A minibinder against a RimJ/RimL family N-acetyltransferase

The target was a RimJ/RimL family protein N-acetyltransferase from Actinomycetes: MAAADPDADGPEDRTQRLDLYKPVVEDAVELHAILSDARLWTHYPTKRYTTMSQTAAALERWIAGWHADGLGTWVVRERVSGNVVGYGGCSLQGSKVWNLGYRFAVEAHGRGFATDLGKHAMQRAHARRPQTPIIASIVEHNPASAAVAVKLGMHQVHRGPDADNPAPSAIRLIYADAPLSEEELAAALR

The starting design was an 85-residue minibinder: MNKEEIRMELPREFIVEYHDFADENGVTKEEIDSEEFKKETKKVVKKFIKKFKKKYPDFDSKELEKIVEKVKKKFLKKYKRVVNR

Modelled complex:
């Protein structure tokens, strides 16, 4: 019952350039250096991680998600360096949709990692629950995220106000890999 | 809170407390292995264990000490990798 040492088990999965690890709370030490970087949060500054407690809490939620659903958010390391470069994966939302989410260190941007991870995560989500659509929730003023969603074969299914975003008149987009029912769209917007 | 939930909370709380100590004191990569930092670490560990025993008085003290020591070692290895001072 003790949590497995991720170094003892190796990565849970791999892509061409990434090693994908199931999260353990000790990952907070390396991940916090990435998530506390203000440059990552220019499109949604209030979501920046400013304390270790916030980063540890995120890891605990990801661990619980893996336990509950058998798939979730990985801690992502670059294969060649062994460095943590971010996190991401597909996690169940409202028991209705897979939410594809990711965040990479600023130094890791522009290297195709988001697309590489996203393709792999979507394959895993389809294998796990083939009838459950995959969504990505994106703020309109972040066009790079929408570009990744399009590269992954997703299409916009919703556009509306993003009331929680501090930017005036912020717009939330939902991208999906399949048409969404009313219940699935409601889950995606939560 | 059952024993398994406490075992999950324990590493998280120690990591937060130890990180905040190290970061607030501006500890450098070289200082992590120093005798002075080892001495300060012992104080942090003792304070944490005392606090945790008050919160969960029925949790086994030997198990608590073993878990904290394991998490401390993992923390130090990973923190050396990210500290830039």
């Amino acid at each position: 019952m003790a949590a497995a040492d991720p170094d003892a088990d190796g990565p849970e999965d791999r892509t061409q350039r990434l090693d994908l690890y199931k999260p353990v709370v000790e990952d907070a030490v390396e991940l916090h250096a990435i998530l506390s970087d203000a440059r990552l949060w220019t499109h949604y500054p209030t979501k920046r991680y400013t304390t270790m407690s916030q980063t540890a809490a995120a890891l605990e939620r990801w661990i619980a998600g893996w336990h509950a659903d058998g798939l979730g958010t990985w801690v992502v390391r670059e294969r060649v360096s062994g460095n943590v470069v971010g996190y991401g994966g597909c996690s169940l939302q409202g028991s209705k949709v897979w939410n594809l989410g990711y965040r990479f260190a600023v130094e890791a941007h522009g290297r195709g990692f988001a697309t590489d991870l996203g393709k792999h995560a979507m394959q895993r989500a389809h294998a796990r629950r083939p009838q459950t659509p995959i969504i990505a929730s994106i703020v309109e003023h972040n066009p790079a995220s929408a570009a990744v969603a399009v590269k992954l074969g997703m299409h916009q299914v919703h556009r509306g106000p993003d009331a929680d975003n501090p930017a005036p008149s912020a717009i939330r987009l939902i991208y999906a890999d399949a048409p969404l029912s009313e219940e699935e769209l409601a889950a995606a917007l939560r | 809170m059952n024993k398994e939930e406490i075992r999950m909370e324990l590493p998280r709380e120690f990591i937060v407390e130890y990180h905040d100590f190290a970061d607030e004191n501006g500890v450098t990569k070289e200082e992590i292995d120093s005798e002075e930092f080892k001495k300060e670490t012992k104080k942090v560990v003792k304070k944490f264990i005392k606090k945790f025993k008050k919160k969960y008085p029925d949790f086994d003290s030997k198990e608590l000490e073993k878990i904290v020591e394991k998490v401390k070692k993992k923390f130090l290895k990973k923190y050396k990798r990210v500290v830039n001072r």

The site combined a nonpolar patch, formed by target Val25, Val29, Met52 and Ala56, with the acidic residues Asp5, Glu26, Glu30 and Glu60. The binder's first helix lay across target Val25 and Met52, while its fourth helix covered Val29 and brought basic side chains to Asp5 and Glu30. All structures and binding changes described here were computed predictions rather than measurements. Substitutions always refer to the binder.

The first step combined Pro11→Thr, Arg12→Met and Lys74→Arg. The proline had grazed target Val25 and Glu26, the arginine had lain against Val25 and Ala56 while pairing with Glu60, and the lysine had paired with Asp5 and touched Glu26. The predicted outcome for engagement of the target was an improvement, and all three were kept. Thr11 settled against target Val25 and Glu26, Met12 retained the arginine's neighbours without its salt bridge, and Arg74 only brushed Glu26. Binder Met8 also reached target Val25 and Ile63. Closer packing around Val25 may have outweighed the lost ion pairs.

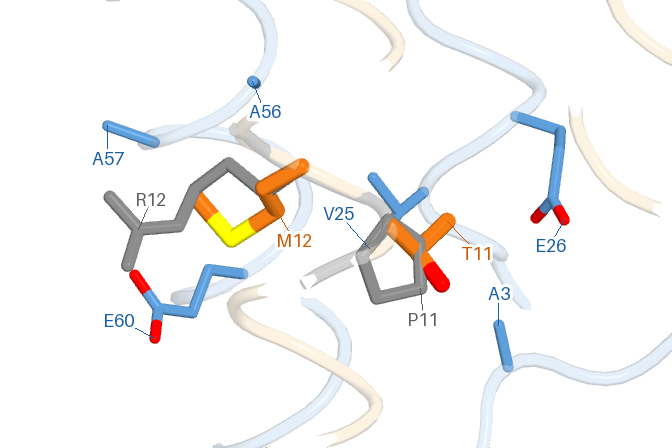
Arg12→Met and Pro11→Thr beside target Val25, Glu26, Ala56 and Glu60, with old side chains gray, new ones orange and target residues blue. In every panel, a dashed line is a polar contact in that particular model; only those that persist from model to model count as bonds in the text.

Next came Ile15→Val and His19→Tyr. The isoleucine had touched target Val25, Glu26 and Met52, and the histidine only Met52. Where these substitutions were made, predicted affinity climbed, and both were carried forward. Val15 drew back from target Met52, while Tyr19 spanned Met52 and His32, and binder Lys78 gained a salt bridge to target Asp27. A smaller side chain next to a longer aromatic one possibly let both helices seat more closely.

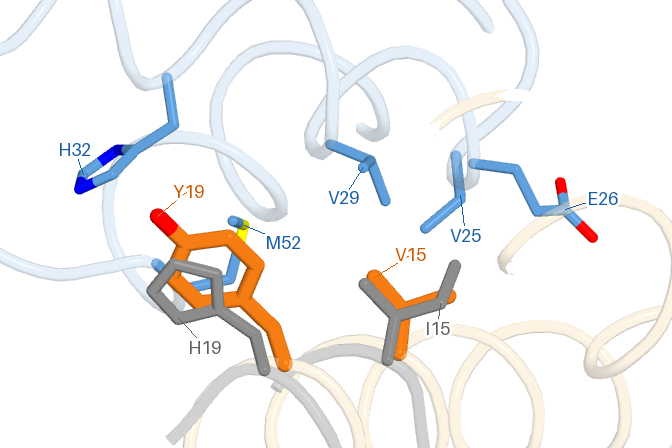
Ile15→Val and His19→Tyr with target Val25, Glu26, His32 and Met52.

Thr11→Asn and Lys70→Ile replaced a threonine resting on target Val25 and a lysine in faint contact with Asp5. Carrying them, the binder was impaired in predicted binding relative to the best design so far, and they were dropped. Asn11 still met target Val25, but Ile70 had no lasting partner. Asparagine lacks threonine's methyl group, and isoleucine removed a positive charge near an acidic surface; either could have been responsible.

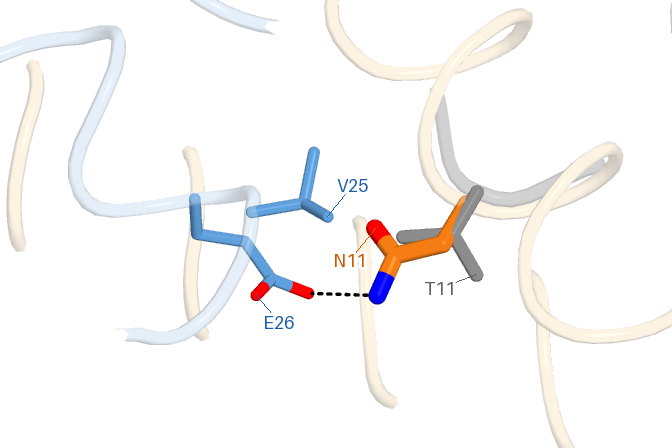
Thr11→Asn with target Val25 and Glu26.

The binder was then changed by Arg81→Leu and Arg85→Met. Arg81 had formed a salt bridge with target Glu30 and hydrogen bonds with Asn83 and the Gly82 backbone, whereas Arg85 had only skimmed that region. What followed for modelled binding was a large impairment, and neither was kept. Both new side chains lacked steady contacts, and the binder shifted on the target. Loss of the polar network around Arg81 was the likelier cause, since leucine can supply neither its charge nor its hydrogen bonds.

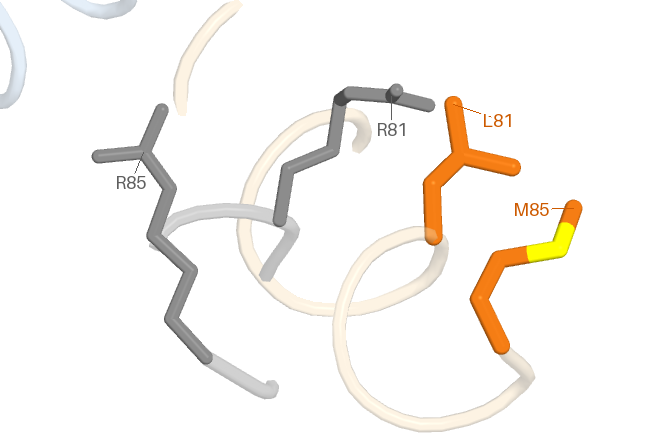
Arg81→Leu and Arg85→Met, with the earlier binder superimposed on the new pose.

Asp23→Gln altered a residue with no regular target contact, and the accompanying Val71→Ser altered one that leaned on target Glu26. When they were introduced, computed binding improved, making this the best design so far. Gln23 remained out of contact, while Ser71 formed a hydrogen bond to target Glu26. A hydroxyl suits a carboxylate better than a methyl group does, which plausibly explained the gain, although the serine was not tested alone.

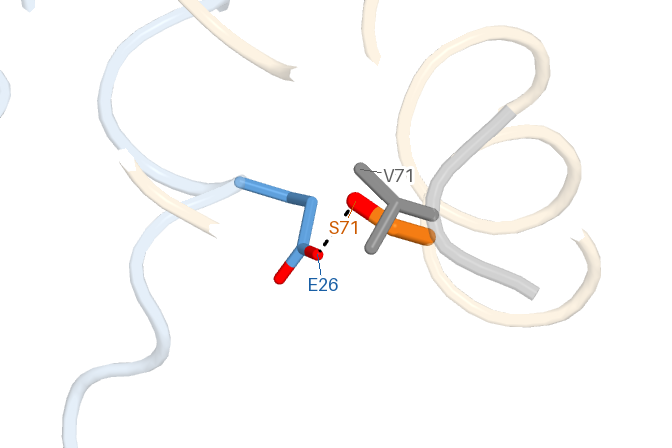
Val71→Ser with target Glu26.

The following step joined Tyr19→Trp, Lys66→Arg and Phe75→Ile. The tyrosine had covered target His32 and Met52, the phenylalanine had covered Val29, and the lysine had been free. The outcome for predicted engagement was essentially no change, so the previous design stood. Trp19 added a contact with target Val29, Ile75 touched Glu26 and Val29, and Arg66 stayed free. Positions 19 and 75 apparently tolerated other bulky, largely nonpolar side chains.

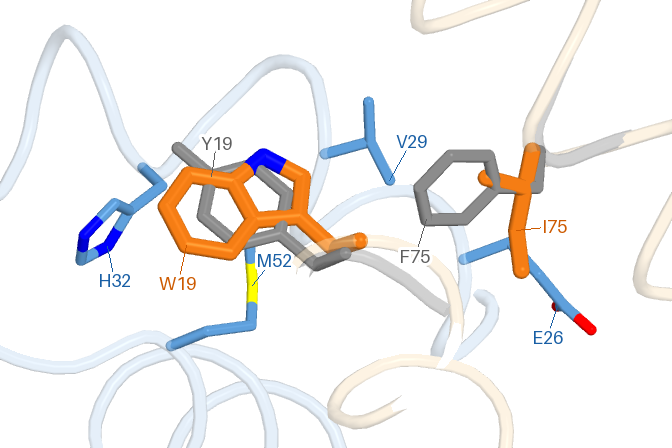
Tyr19→Trp and Phe75→Ile with target Glu26, Val29, His32 and Met52.

Ile6→Ala, outside the interface, came with Thr11→Pro and Ser71→Val, which restored the starting residues opposite target Val25 and Glu26. With these substitutions, predicted affinity fell steeply, and the set was discarded. Pro11 scarcely reached target Val25, Val71 touched Glu26 without a hydrogen bond, and binder Met8 lost its hold on target Val25, Glu60 and Ile63. The reversions probably undid earlier gains, though the alanine might also have disturbed the binder's own packing.

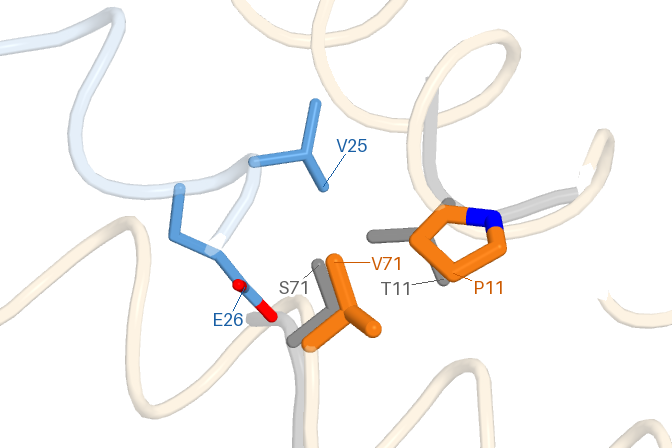
Thr11→Pro and Ser71→Val with target Val25 and Glu26.

Met12→Tyr and Val15→Ile enlarged neighbouring side chains on the first helix. The methionine had lain across target Val25, Ala56, Ala57 and Glu60, and the valine in this design met Val25, Glu26 and Met52. Relative to the best design so far, the variant was severely impaired in modelled binding and was set aside. Tyr12 formed a hydrogen bond to the backbone of target Ser53, but binder residues 8, 12 and 15 all parted from target Val25. The added bulk may have propped the helix away from it.

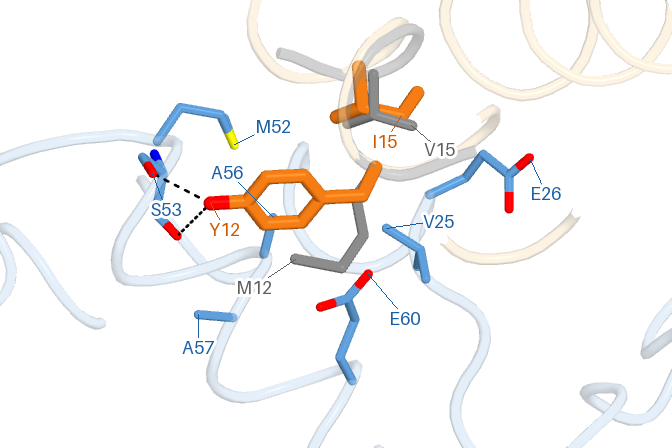
Met12→Tyr and Val15→Ile with target Val25, Met52, Ser53, Ala56 and Glu60.

Tyr19→Val, Ser71→Asn and Tyr79→Ile changed the ring against target His32 and Met52, the hydroxyl bonded to Glu26, and a ring against Val29. A large predicted impairment followed, and none was retained. The variant could not be placed reliably on the target, so no contacts were available to explain the result. Removing both aromatic rings may have left too little surface for packing.

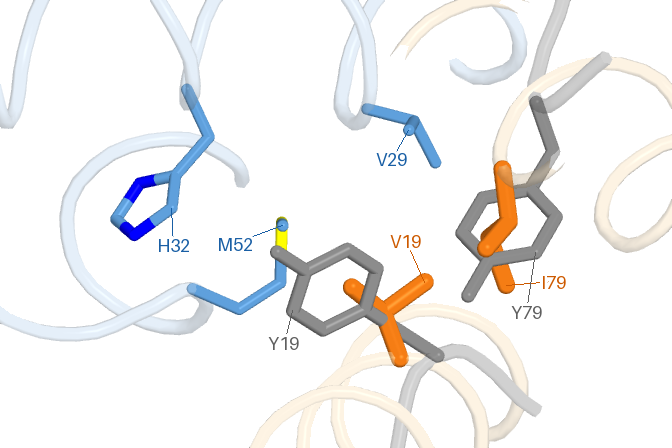
Tyr19→Val and Tyr79→Ile with target Val29, His32 and Met52.

Met12→Leu, at the residue spanning target Val25, Ala56, Ala57 and Glu60, was paired with Asn84→Asp at a loop position without a steady partner. Once they were introduced, binding was expected to stay about the same, and the best design so far was unchanged. Leu12 missed target Ala57 but kept the other contacts, and Asp84 made none. An aliphatic side chain that still reached target Val25 seemed sufficient at position 12.

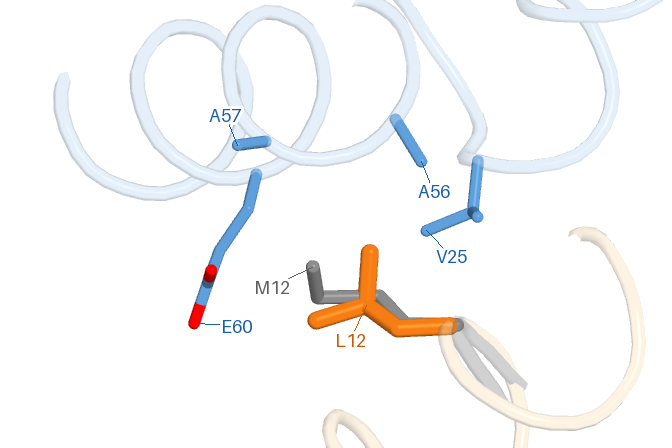
Met12→Leu with target Val25, Ala56, Ala57 and Glu60.

Another step made Lys70→Leu and Arg81→Lys. By now Lys70 formed a salt bridge with target Asp5, while Arg81 engaged Glu30, Gly82 and Asn83. The computed outcome for engagement was a large loss, and the pair was rejected. Leu70 left the interface. Lys81 kept the salt bridge to target Glu30 but lost the hydrogen bonds, and binder Val15 slipped off target Val25 and Glu26. Charge alone perhaps could not replace arginine's broad array of donors, although the lost pairing with target Asp5 may also have mattered.

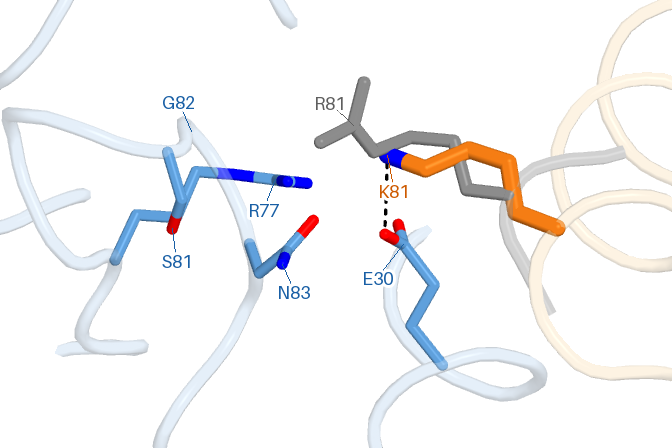
Arg81→Lys with target Glu30, Arg77, Gly82 and Asn83.

Phe75→Ser and Lys78→Glu replaced a ring on target Val29 and a lysine that paired with Asp27 and Glu30 while lying near target Arg77. Where they were made, predicted affinity declined, and they were not adopted. Ser75 only grazed target Glu26 and Val29. Glu78 gained a salt bridge to target Arg77 but faced the like charges of Asp27 and Glu30. That repulsion and the thinner cover over Val29 probably outweighed the new pairing.

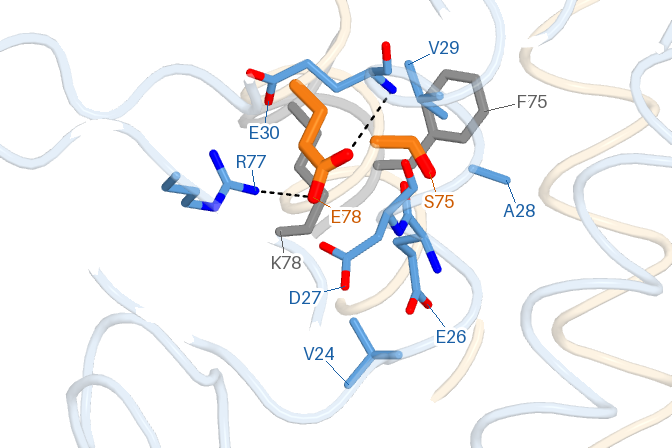
Lys78→Glu and Phe75→Ser with target Glu26, Asp27, Val29, Glu30 and Arg77.

Tyr19→Thr and Phe75→Asn exchanged the tyrosine on target His32 and Met52 and the phenylalanine on Val29 for small polar residues. Carrying both, the binder was predicted to bind less well than the best design so far, which was retained. Thr19 reached only target Met52, and Asn75 made glancing contact with Glu26 and Val29. Both were probably too short and polar to cover this patch well.

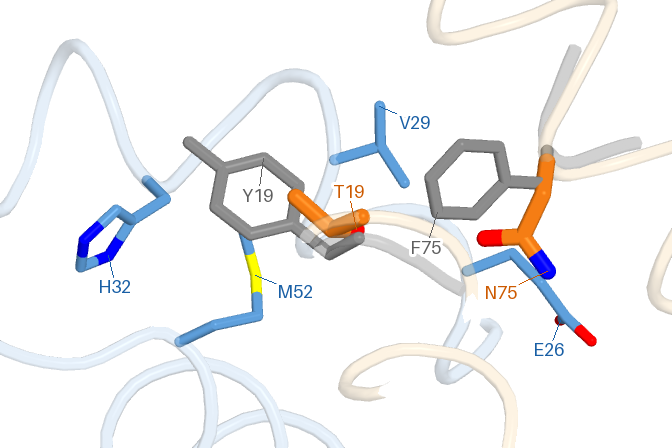
Tyr19→Thr and Phe75→Asn with target Glu26, Val29, His32 and Met52.

The binder was next changed by Glu4→Asp, Val15→Arg and Val16→Leu. Glu4 had no stable contact, Val15 sat among target Val25, Glu26 and Met52, and Val16 lay on Met52 and Ser53. What followed was a severe impairment of predicted binding, and the variant was discarded. No dependable arrangement of the complex emerged, leaving the cause uncertain. A long, charged arginine may have fitted poorly in the space that valine had occupied.

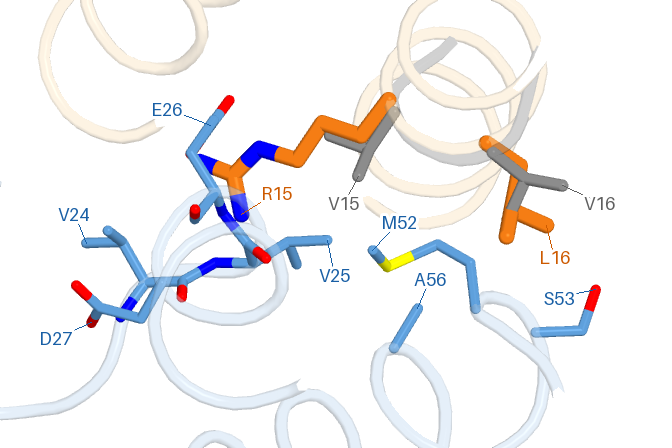
Val15→Arg and Val16→Leu, superimposed on the earlier design's pose, with target Val25, Glu26, Met52 and Ser53.

Met8→Arg, Ser71→Tyr and Tyr79→Met were made together. The methionine had touched target Val25, Glu60 and Ile63, the serine had bonded to Glu26, and the tyrosine had rested on Val29. On their introduction, modelled binding weakened greatly, and none was carried forward. Arg8 merely brushed target Glu60, Tyr71 met Glu26 without a hydrogen bond, and Met79 hardly reached Val29. Binder Val15 also lost target Val25 and Glu26, suggesting that the cost was spread over both helices.

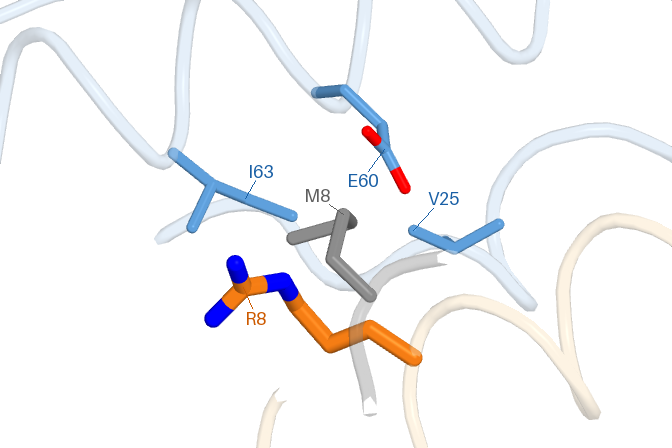
Met8→Arg with target Val25, Glu60 and Ile63.

Met8→Tyr and Val16→Asn replaced the methionine on target Val25, Glu60 and Ile63 and the valine on Met52 and Ser53. The outcome for predicted engagement was a large loss, and both were dropped. Tyr8 kept target Glu60 and formed a hydrogen bond to His67, while Asn16 bonded to the Ser53 backbone. These bonds apparently did not repay the nonpolar contacts given up with target Val25, Ile63 and Met52.

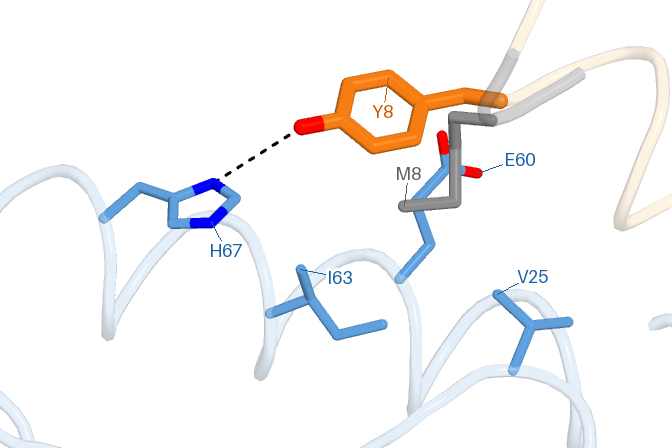
Met8→Tyr with target Val25, Glu60, Ile63 and His67.

The best design overall came from the fifth step and carried Pro11→Thr, Arg12→Met, Ile15→Val, His19→Tyr, Asp23→Gln, Val71→Ser and Lys74→Arg. It was predicted to bind far better than the starting design, with a confidently modelled interface. Its sequence was: MNKEEIRMELTMEFVVEYYDFAQENGVTKEEIDSEEFKKETKKVVKKFIKKFKKKYPDFDSKELEKIVEKSKKRFLKKYKRVVNR

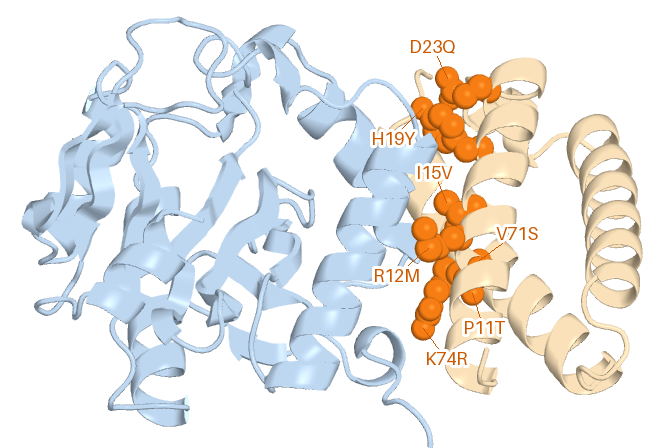
The final complex, with the target pale blue, the binder pale orange and side chains that differ from the start shown as orange spheres.

Because substitutions always came in groups, the preferences of single positions remained inferences. On the binder's first helix, the predictions favored close, mostly nonpolar packing around target Val25 and Met52: methionine at 8, threonine at 11, methionine or leucine at 12, valines at 15 and 16, and tyrosine or tryptophan at 19. On the fourth helix, they favored phenylalanine or isoleucine at 75 and tyrosine at 79 over target Val29, surrounded by partners for the acidic residues. Binder Ser71 bonded to target Glu26, Lys70 paired with Asp5, Arg74 ultimately with Asp5, Asp7 and Glu26, and Lys78 with Asp27 and Glu30, while binder Arg81 linked target Glu30 to the Gly82–Asn83 loop. The predictions disfavored variants that crowded positions 12 and 15, returned proline to 11, shrank 19 or 75 to small polar residues, removed or reversed the fourth helix's positive charges, or traded the first helix's nonpolar contacts for hydrogen bonds.